# Designing a minibinder against a BrnT family toxin

The target was a bacterial BrnT family toxin: MINWAQVTGFDWDEGNSRKNAEKHGANQSEAEEIFFNEPLLVLVDSKHSQTEARFHALGSTDDERLLHITFTLRQNGTLIRVISARDMHRKERAVYEQAKKDA

The starting design was an 82-residue minibinder: QKEKELLKEYEKELEEAGKDAKKVDKVIAKMFSKALAERFGASGEEYASSPIAVSRPPDEFTKELKELYKKAKKKLEKIKKQ

Modelled complex:
Amino acid sequence: MINWAQVTGFDWDEGNSRKNAEKHGANQSEAEEIFFNEPLLVLVDSKHSQTEARFHALGSTDDERLLHITFTLRQNGTLIRVISARDMHRKERAVYEQAKKDA
Amino acid sequence: QKEKELLKEYEKELEEAGKDAKKVDKVIAKMFSKALAERFGASGEEYASSPIAVSRPPDEFTKELKELYKKAKKKLEKIKKQ
């Protein structure tokens, strides 16, 4: 459950912001861009709902790079905490491209 | 026309913030929240009720807001680097 109207930004800390983006080749700017571009597909990860809700996003960067992002919400649902950002796998791209056609 | 005035207000606030990273950050937060509200609507629940939620297509205001947000983020990064 995401109340998008109260989300004000991202939770990047110094310990993992560069490492997380560099490990998968998607930097902080690219991860943030997908939340501004269309379409954006968001899925709830139901396996971990009791301790920390996780979400998966499929989206495009400004340069049309297709990313899969795992994120959670921090600071009482006001900040997006990116856990990982990577290129979409083939099956994820197929789902995303179909969503573009259905939109 | 209210949307164009809002964009001008954000630009003015960014100029007035100067190199004050906290003030720039506050303007960024306002722009981000506004952009998401335009994309997902007031509740957002309507788009996340199934395994997949699809955002609304952006309009001209949202596109301009995105560009201003990116400009503000770059300004903030310059301030932090010196």

All structures and binding effects described here, however plausible, were computed rather than measured.

## The binder's loop and the target's strand

Step 1 made three loop substitutions, E45S, I52V and P58V. E45 had rested against target M1, I52 against target L41 and L43, and P58 had grazed target E38. The variant was predicted to bind better and became the parent, the design on which further substitutions were made. S45 had no steady contact and V52 kept the old partners, while V58 lay against target N37 and E38, its backbone hydrogen bonding to E38. That added grip may have helped, though no substitution was isolated.

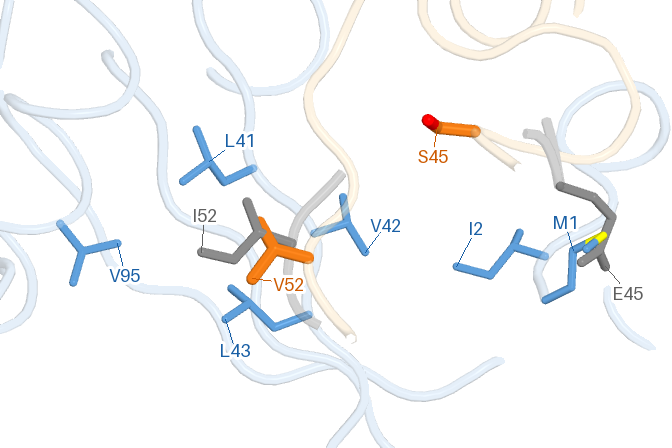
I52V and E45S near target M1, L41 and L43, with old side chains gray, new ones orange and target residues blue. Dashes in these pictures mark polar contacts in a single prediction; the text counts only contacts that most of the models share.

Step 2 combined Y47L and T62V. Y47 had no lasting target contact, and T62 had brushed target F36. Predicted binding improved, and both were carried forward. L47 just reached target M1, V62 still brushed F36, and binder K70 gained a salt bridge to target E33, so the benefit may have been indirect.

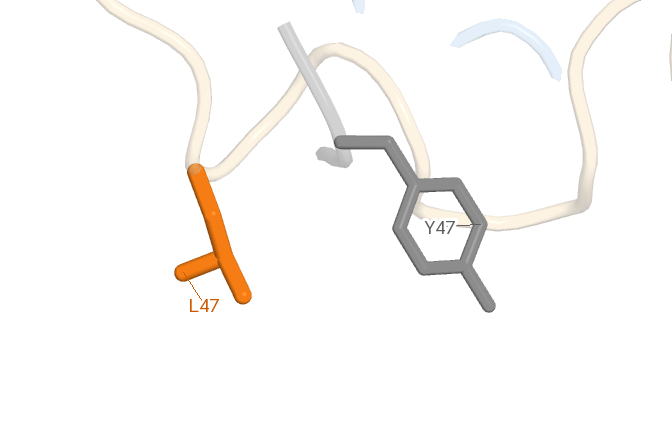
Y47L, with the old binder laid onto the new pose.

## The helices facing target W4, F35 and F36

Step 3 introduced R39N, F40Q and K66Y. R39 had hydrogen bonded to the backbone of target F35 and N37, and F40 had packed against target W4, L40 and V42. K66 had touched target F36, hydrogen bonded to N37 and formed a salt bridge with D62. The variant was predicted to bind far worse and was dropped. It could not be placed reliably on the target, perhaps because polar and hydrophobic anchors were removed together.

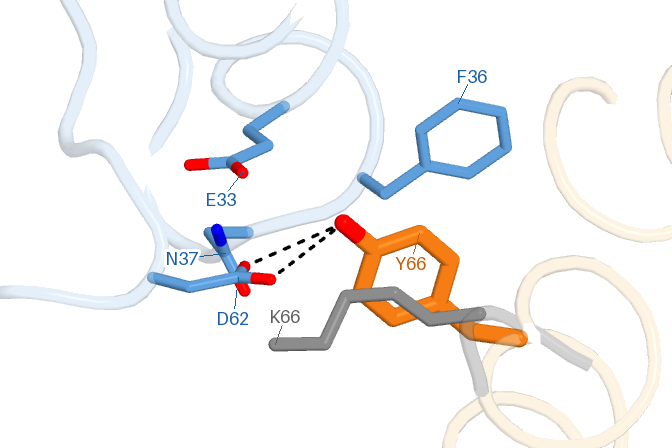
K66Y with target E33, F36, N37 and D62.

In step 4, L36G, R39T and F40L replaced two of those same residues along with L36, which had lain against target W4, V7 and F35. Predicted binding was far worse, and the parent stayed. Binder G36 only grazed target W4, T39 held nothing steadily, and L40 kept only W4. Smaller side chains probably left this hydrophobic patch underfilled, and glycine can also weaken a helix.

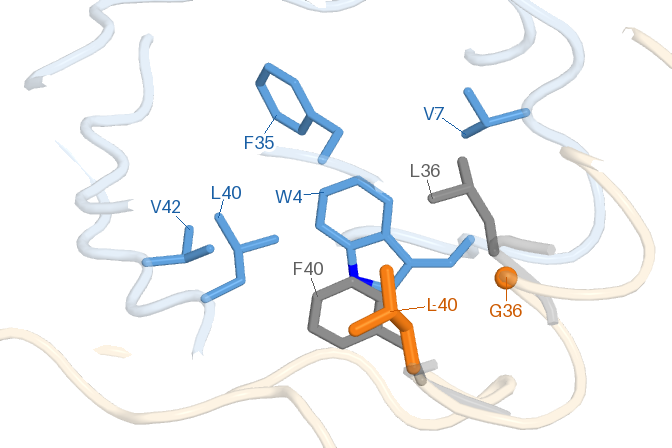
F40L and L36G with target W4, V7, F35, L40 and V42.

Step 5 paired F32I with F40Y. F32 had nestled among target V7, T8, G9, F10, F35, F36 and I80, while F40 covered target W4, L40 and V42. The pair was predicted to bind worse and was not kept. I32 reached only target V7, T8 and G9, and Y40 lost V42 while hydrogen bonding to the backbone of target F35. Isoleucine may have been too short to replace the ring, although the tyrosine could share the blame.

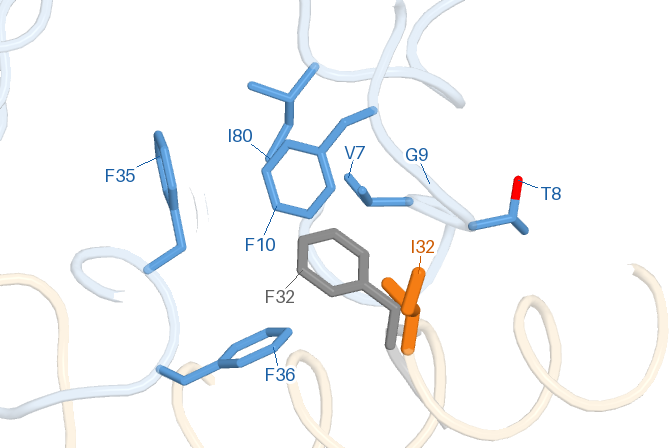
F32I among target V7, T8, G9, F10, F35, F36 and I80.

## The strand pairing and its surroundings

Step 6 made A53V alone, where alanine had shared a backbone hydrogen bond with target V42. This design was predicted to bind better and became the parent. The contacts were unchanged and did not explain the gain; possibly valine favored the extended backbone needed to pair with a strand.

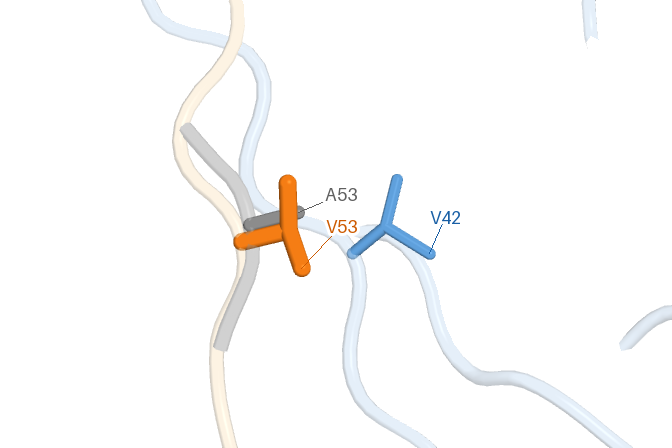
A53V beside target V42.

Step 7 brought E9K, A48P and K81A, all at positions without steady target contacts. Predicted binding stayed about the same, so the parent was retained. The new residues did not engage the target either.

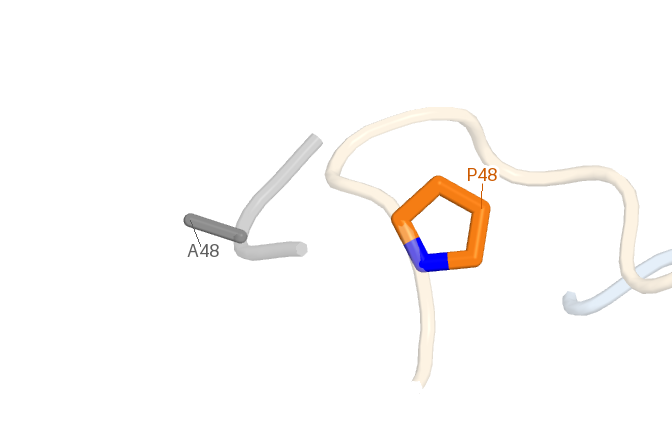
A48P, with the old binder superimposed on the new pose.

Step 8 made F40H, S55L and P57R. F40 had covered target W4, L40 and V42, S55 had hydrogen bonded to target L40 through both backbone and side chain, and P57 had skimmed target E38. The variant was predicted to bind worse and was set aside. H40 kept only target W4, L55 lacked the side-chain hydrogen bond, and R57 hardly reached E38. A smaller, more polar ring probably suited the hydrophobic patch poorly, though its effect was not isolated.

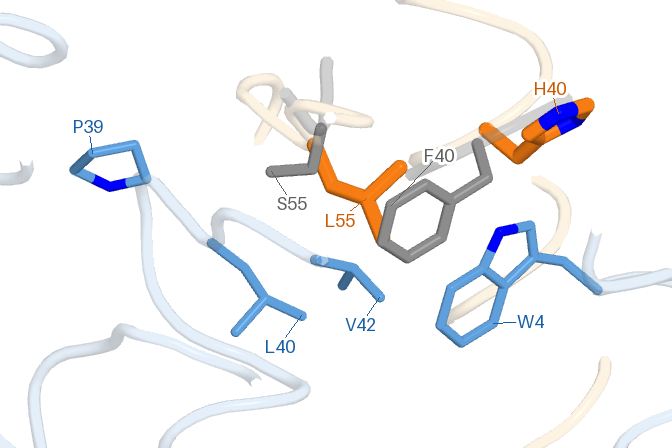
S55L and F40H with target W4, P39, L40 and V42.

Step 9 joined E46D with P57N. E46 had no stable partner, and P57 had only its light touch on target E38. Binding was predicted to be worse, and neither was kept. The N57 backbone hydrogen bonded to E38 and binder R39 gained packing, but binder F40 lost target V42 and binder S55 lost a hydrogen bond to target L40. These losses may have outweighed the gains.

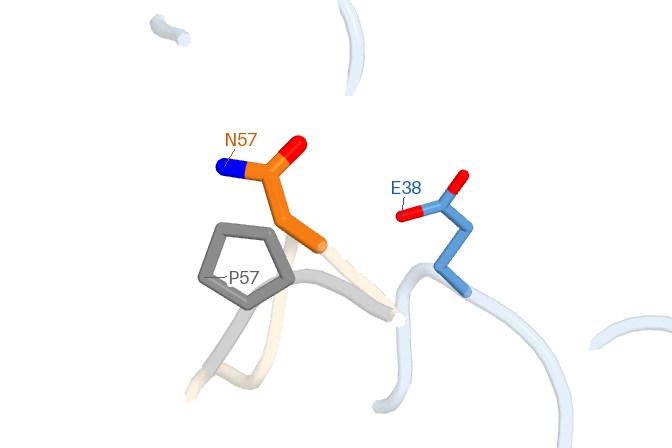
P57N beside target E38.

Step 10 combined S55G, V58K and K73E. S55 had held target L40, V58 had lain against target N37 and E38, and K73 had formed a salt bridge with target E32. The combination was predicted to bind far worse and was discarded. G55 lost its hold, K58 traded packing for a hydrogen bond to N37, and E73 put a negative charge next to E32. Repulsion was a plausible contributor, as was binder V52 losing target L41 and L43.

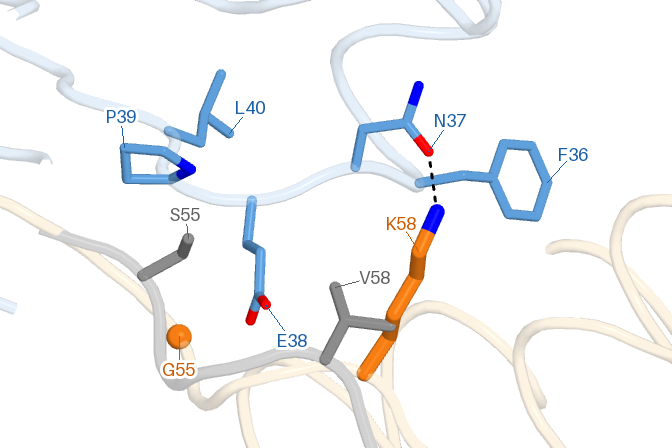
V58K and S55G along target F36 through L40.

## The rim of the interface

Step 11 introduced M31I, A48P, D59T and E67K, replacing residues with no lasting target contact. The design was predicted to bind better, and all four passed into the parent. None made a steady contact afterward, so the contacts offered no explanation. A48P had also appeared in the neutral step 7 and could not be credited alone.

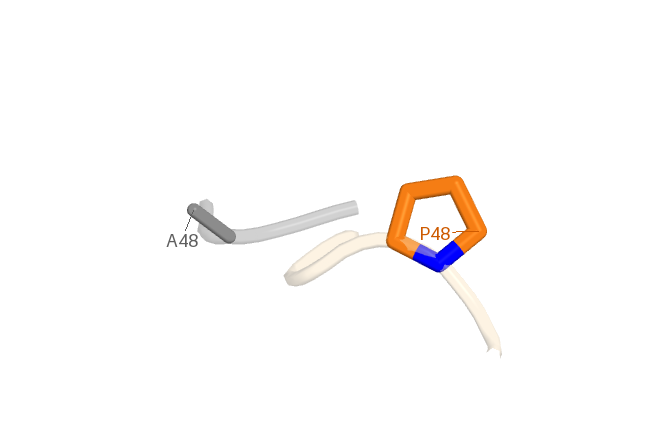
A48P, with the old binder overlaid on the new pose.

Step 12 made P51E and V52I. P51 had brushed target V42, L43 and V44, and V52 had rested on target L41 and L43. Predicted binding was essentially unchanged, and the parent stood. E51 still grazed V42 and L43, and I52 kept the same partners, which suggested some tolerance here.

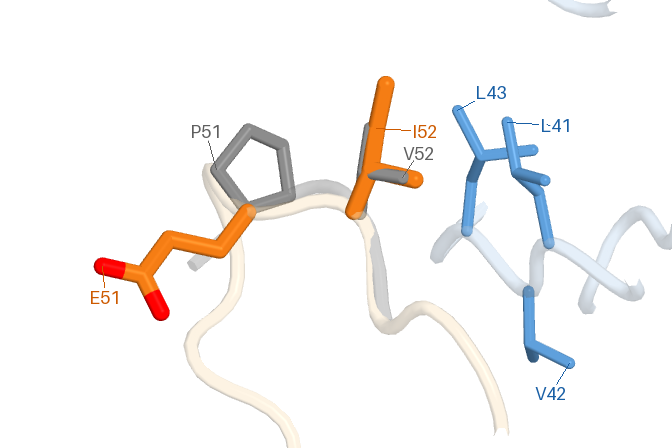
V52I and P51E beside target L41, V42 and L43.

Step 13 tried S45W, P51V and Y69V. S45 had touched target N3, P51 had skimmed the target strand, and Y69 had lain against target E32 and F36, hydrogen bonding to E32. This variant was predicted to bind far worse and was dropped. W45 formed a backbone hydrogen bond with target I2 and V51 met target L41 and L43, but V69 lost contact, and binder F32 lost target T8 and I80. Removing the tyrosine, with its ring and hydroxyl, was a likely but unproven cause.

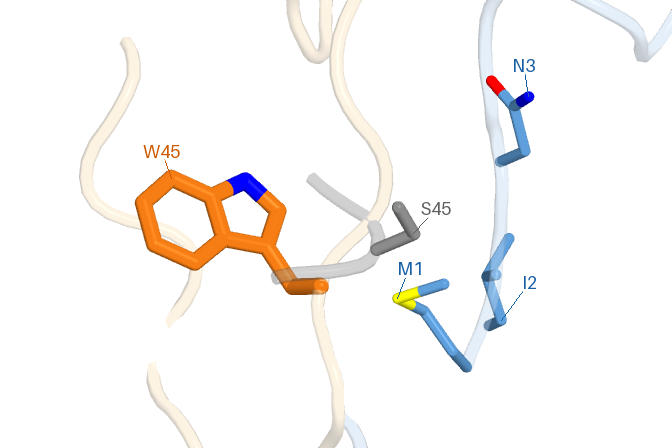
S45W near target M1, I2 and N3.

## The loop along target N37 to V44

Step 14 made V58L, where valine had fitted against target N37 and E38. Leucine was predicted to bind worse, so valine remained. L58 kept those contacts and added target F36, while binder K70 stopped packing against target E33. The longer side chain may have nudged the neighboring helix.

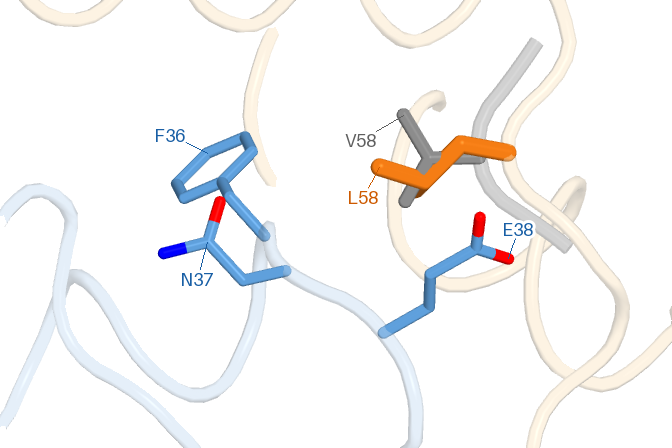
V58L with target F36, N37 and E38.

In step 15, V53F replaced a residue whose backbone paired with target V42. The variant was predicted to bind about equally well and was not adopted. The hydrogen bond persisted, and the ring apparently found nothing more to grip.

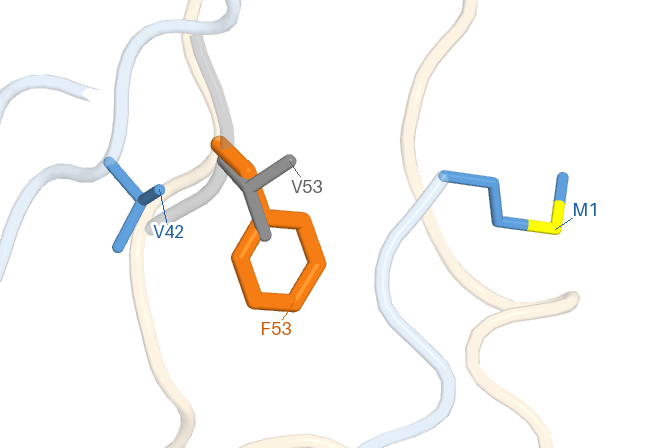
V53F near target M1 and V42.

Step 16 tested V52I by itself, at the contact with target L41 and L43. Predicted binding held level, and V52 stayed. Isoleucine met the same residues, so either branched side chain seemed adequate, in agreement with step 12.

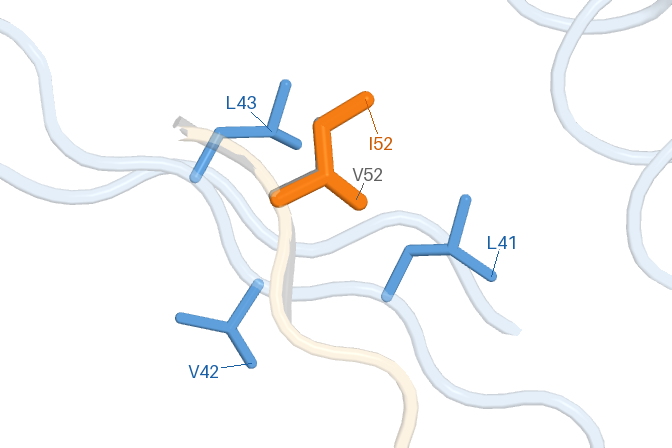
V52I against target L41, V42 and L43.

Step 17 made S55G alone, removing a serine that had packed against and hydrogen bonded to target L40. The design was predicted to bind better and became the parent. G55 had no steady contact, but binder S45 gained a hydrogen bond to target W4, and binder L47 settled against target I2 and V42. Binder L36, R39 and F40 gave up some contact. Glycine's flexibility may have let the loop reseat. The loss in step 10 therefore probably depended on the accompanying substitutions or the earlier parent.

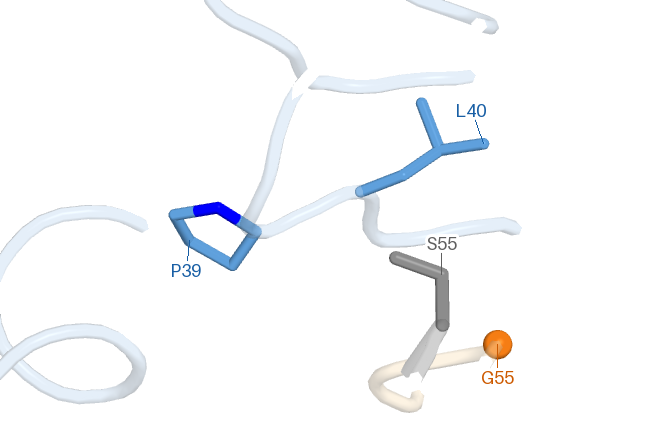
S55G beside target P39 and L40.

## The face of the binder's second helix

Step 18 made R39M, where arginine had hydrogen bonded to the backbone of target N37. Methionine was predicted to bind far worse, and arginine was retained. M39 packed against target F35 and F36 but could not donate that bond. This site appeared to need a long hydrogen bond donor, which also fitted the losses with the shorter asparagine and threonine in steps 3 and 4.

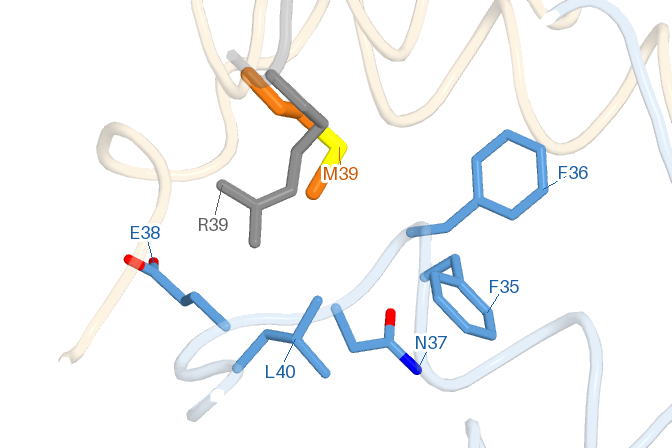
R39M with target F35, F36, N37, E38 and L40.

Step 19 introduced A29V, where alanine had lightly touched target T8. Predicted binding was about the same, and the substitution was not kept. V29 packed against T8, while binder F32 gained target V7 and lost I80, changes that may have offset one another.

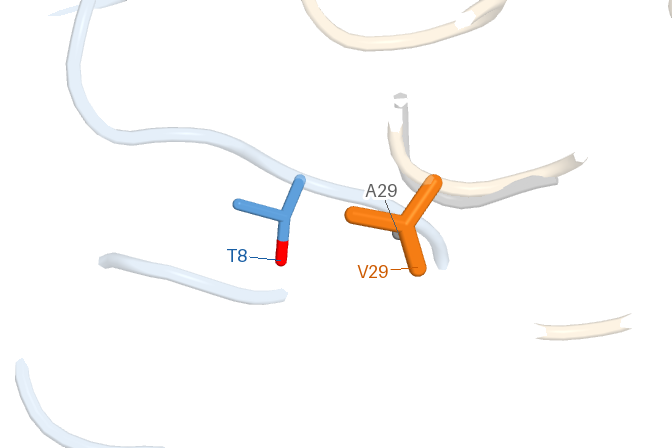
A29V beside target T8.

## The whole interface

The best design came from step 17 and was predicted to bind far better than the start. It carried M31I, E45S, Y47L, A48P, I52V, A53V, S55G, P58V, D59T, T62V and E67K.

Its sequence was: QKEKELLKEYEKELEEAGKDAKKVDKVIAKIFSKALAERFGASGSELPSSPVVVGRPVTEFVKELKKLYKKAKKKLEKIKKQ

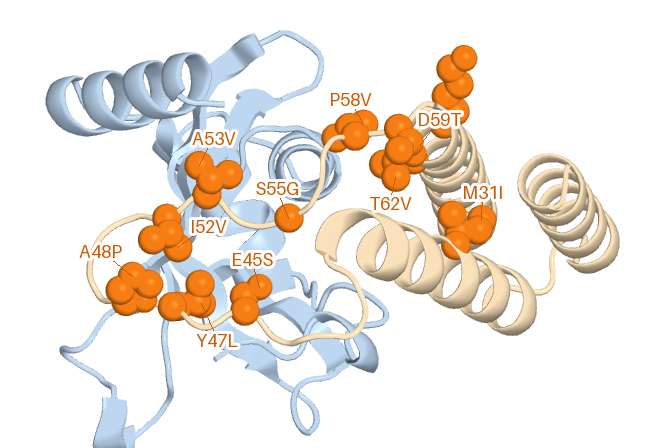
The final complex, with the target pale blue, the binder pale orange and side chains that differ from the start as orange spheres.

The predictions favored keeping the binder's helical anchors: phenylalanine at 32 against target F10, F36 and I80, leucine at 36 against target V7, and phenylalanine at 40 against target W4 and L40. Arginine at 39, reaching the target backbone, was the only helical anchor tested alone. On the third helix, the favored designs retained Y69 against target E32 and F36, and lysines at 66, 70 and 73 facing the target's acidic D62, E33 and E32.

In the binder's loop, the predictions favored backbone pairing supported by moderate hydrophobic side chains. In the final model, binder P48, V52 and V54 paired with target V44, V42 and L40, respectively, and binder L47 lay against target I2, V42, V44 and F55. Valine was preferred to alanine at 53 and to leucine at 58, and glycine to serine at 55. The predictions disfavored methionine at 39, as well as combinations that shrank the helical anchors, made position 40 more polar or placed an acid beside target E32.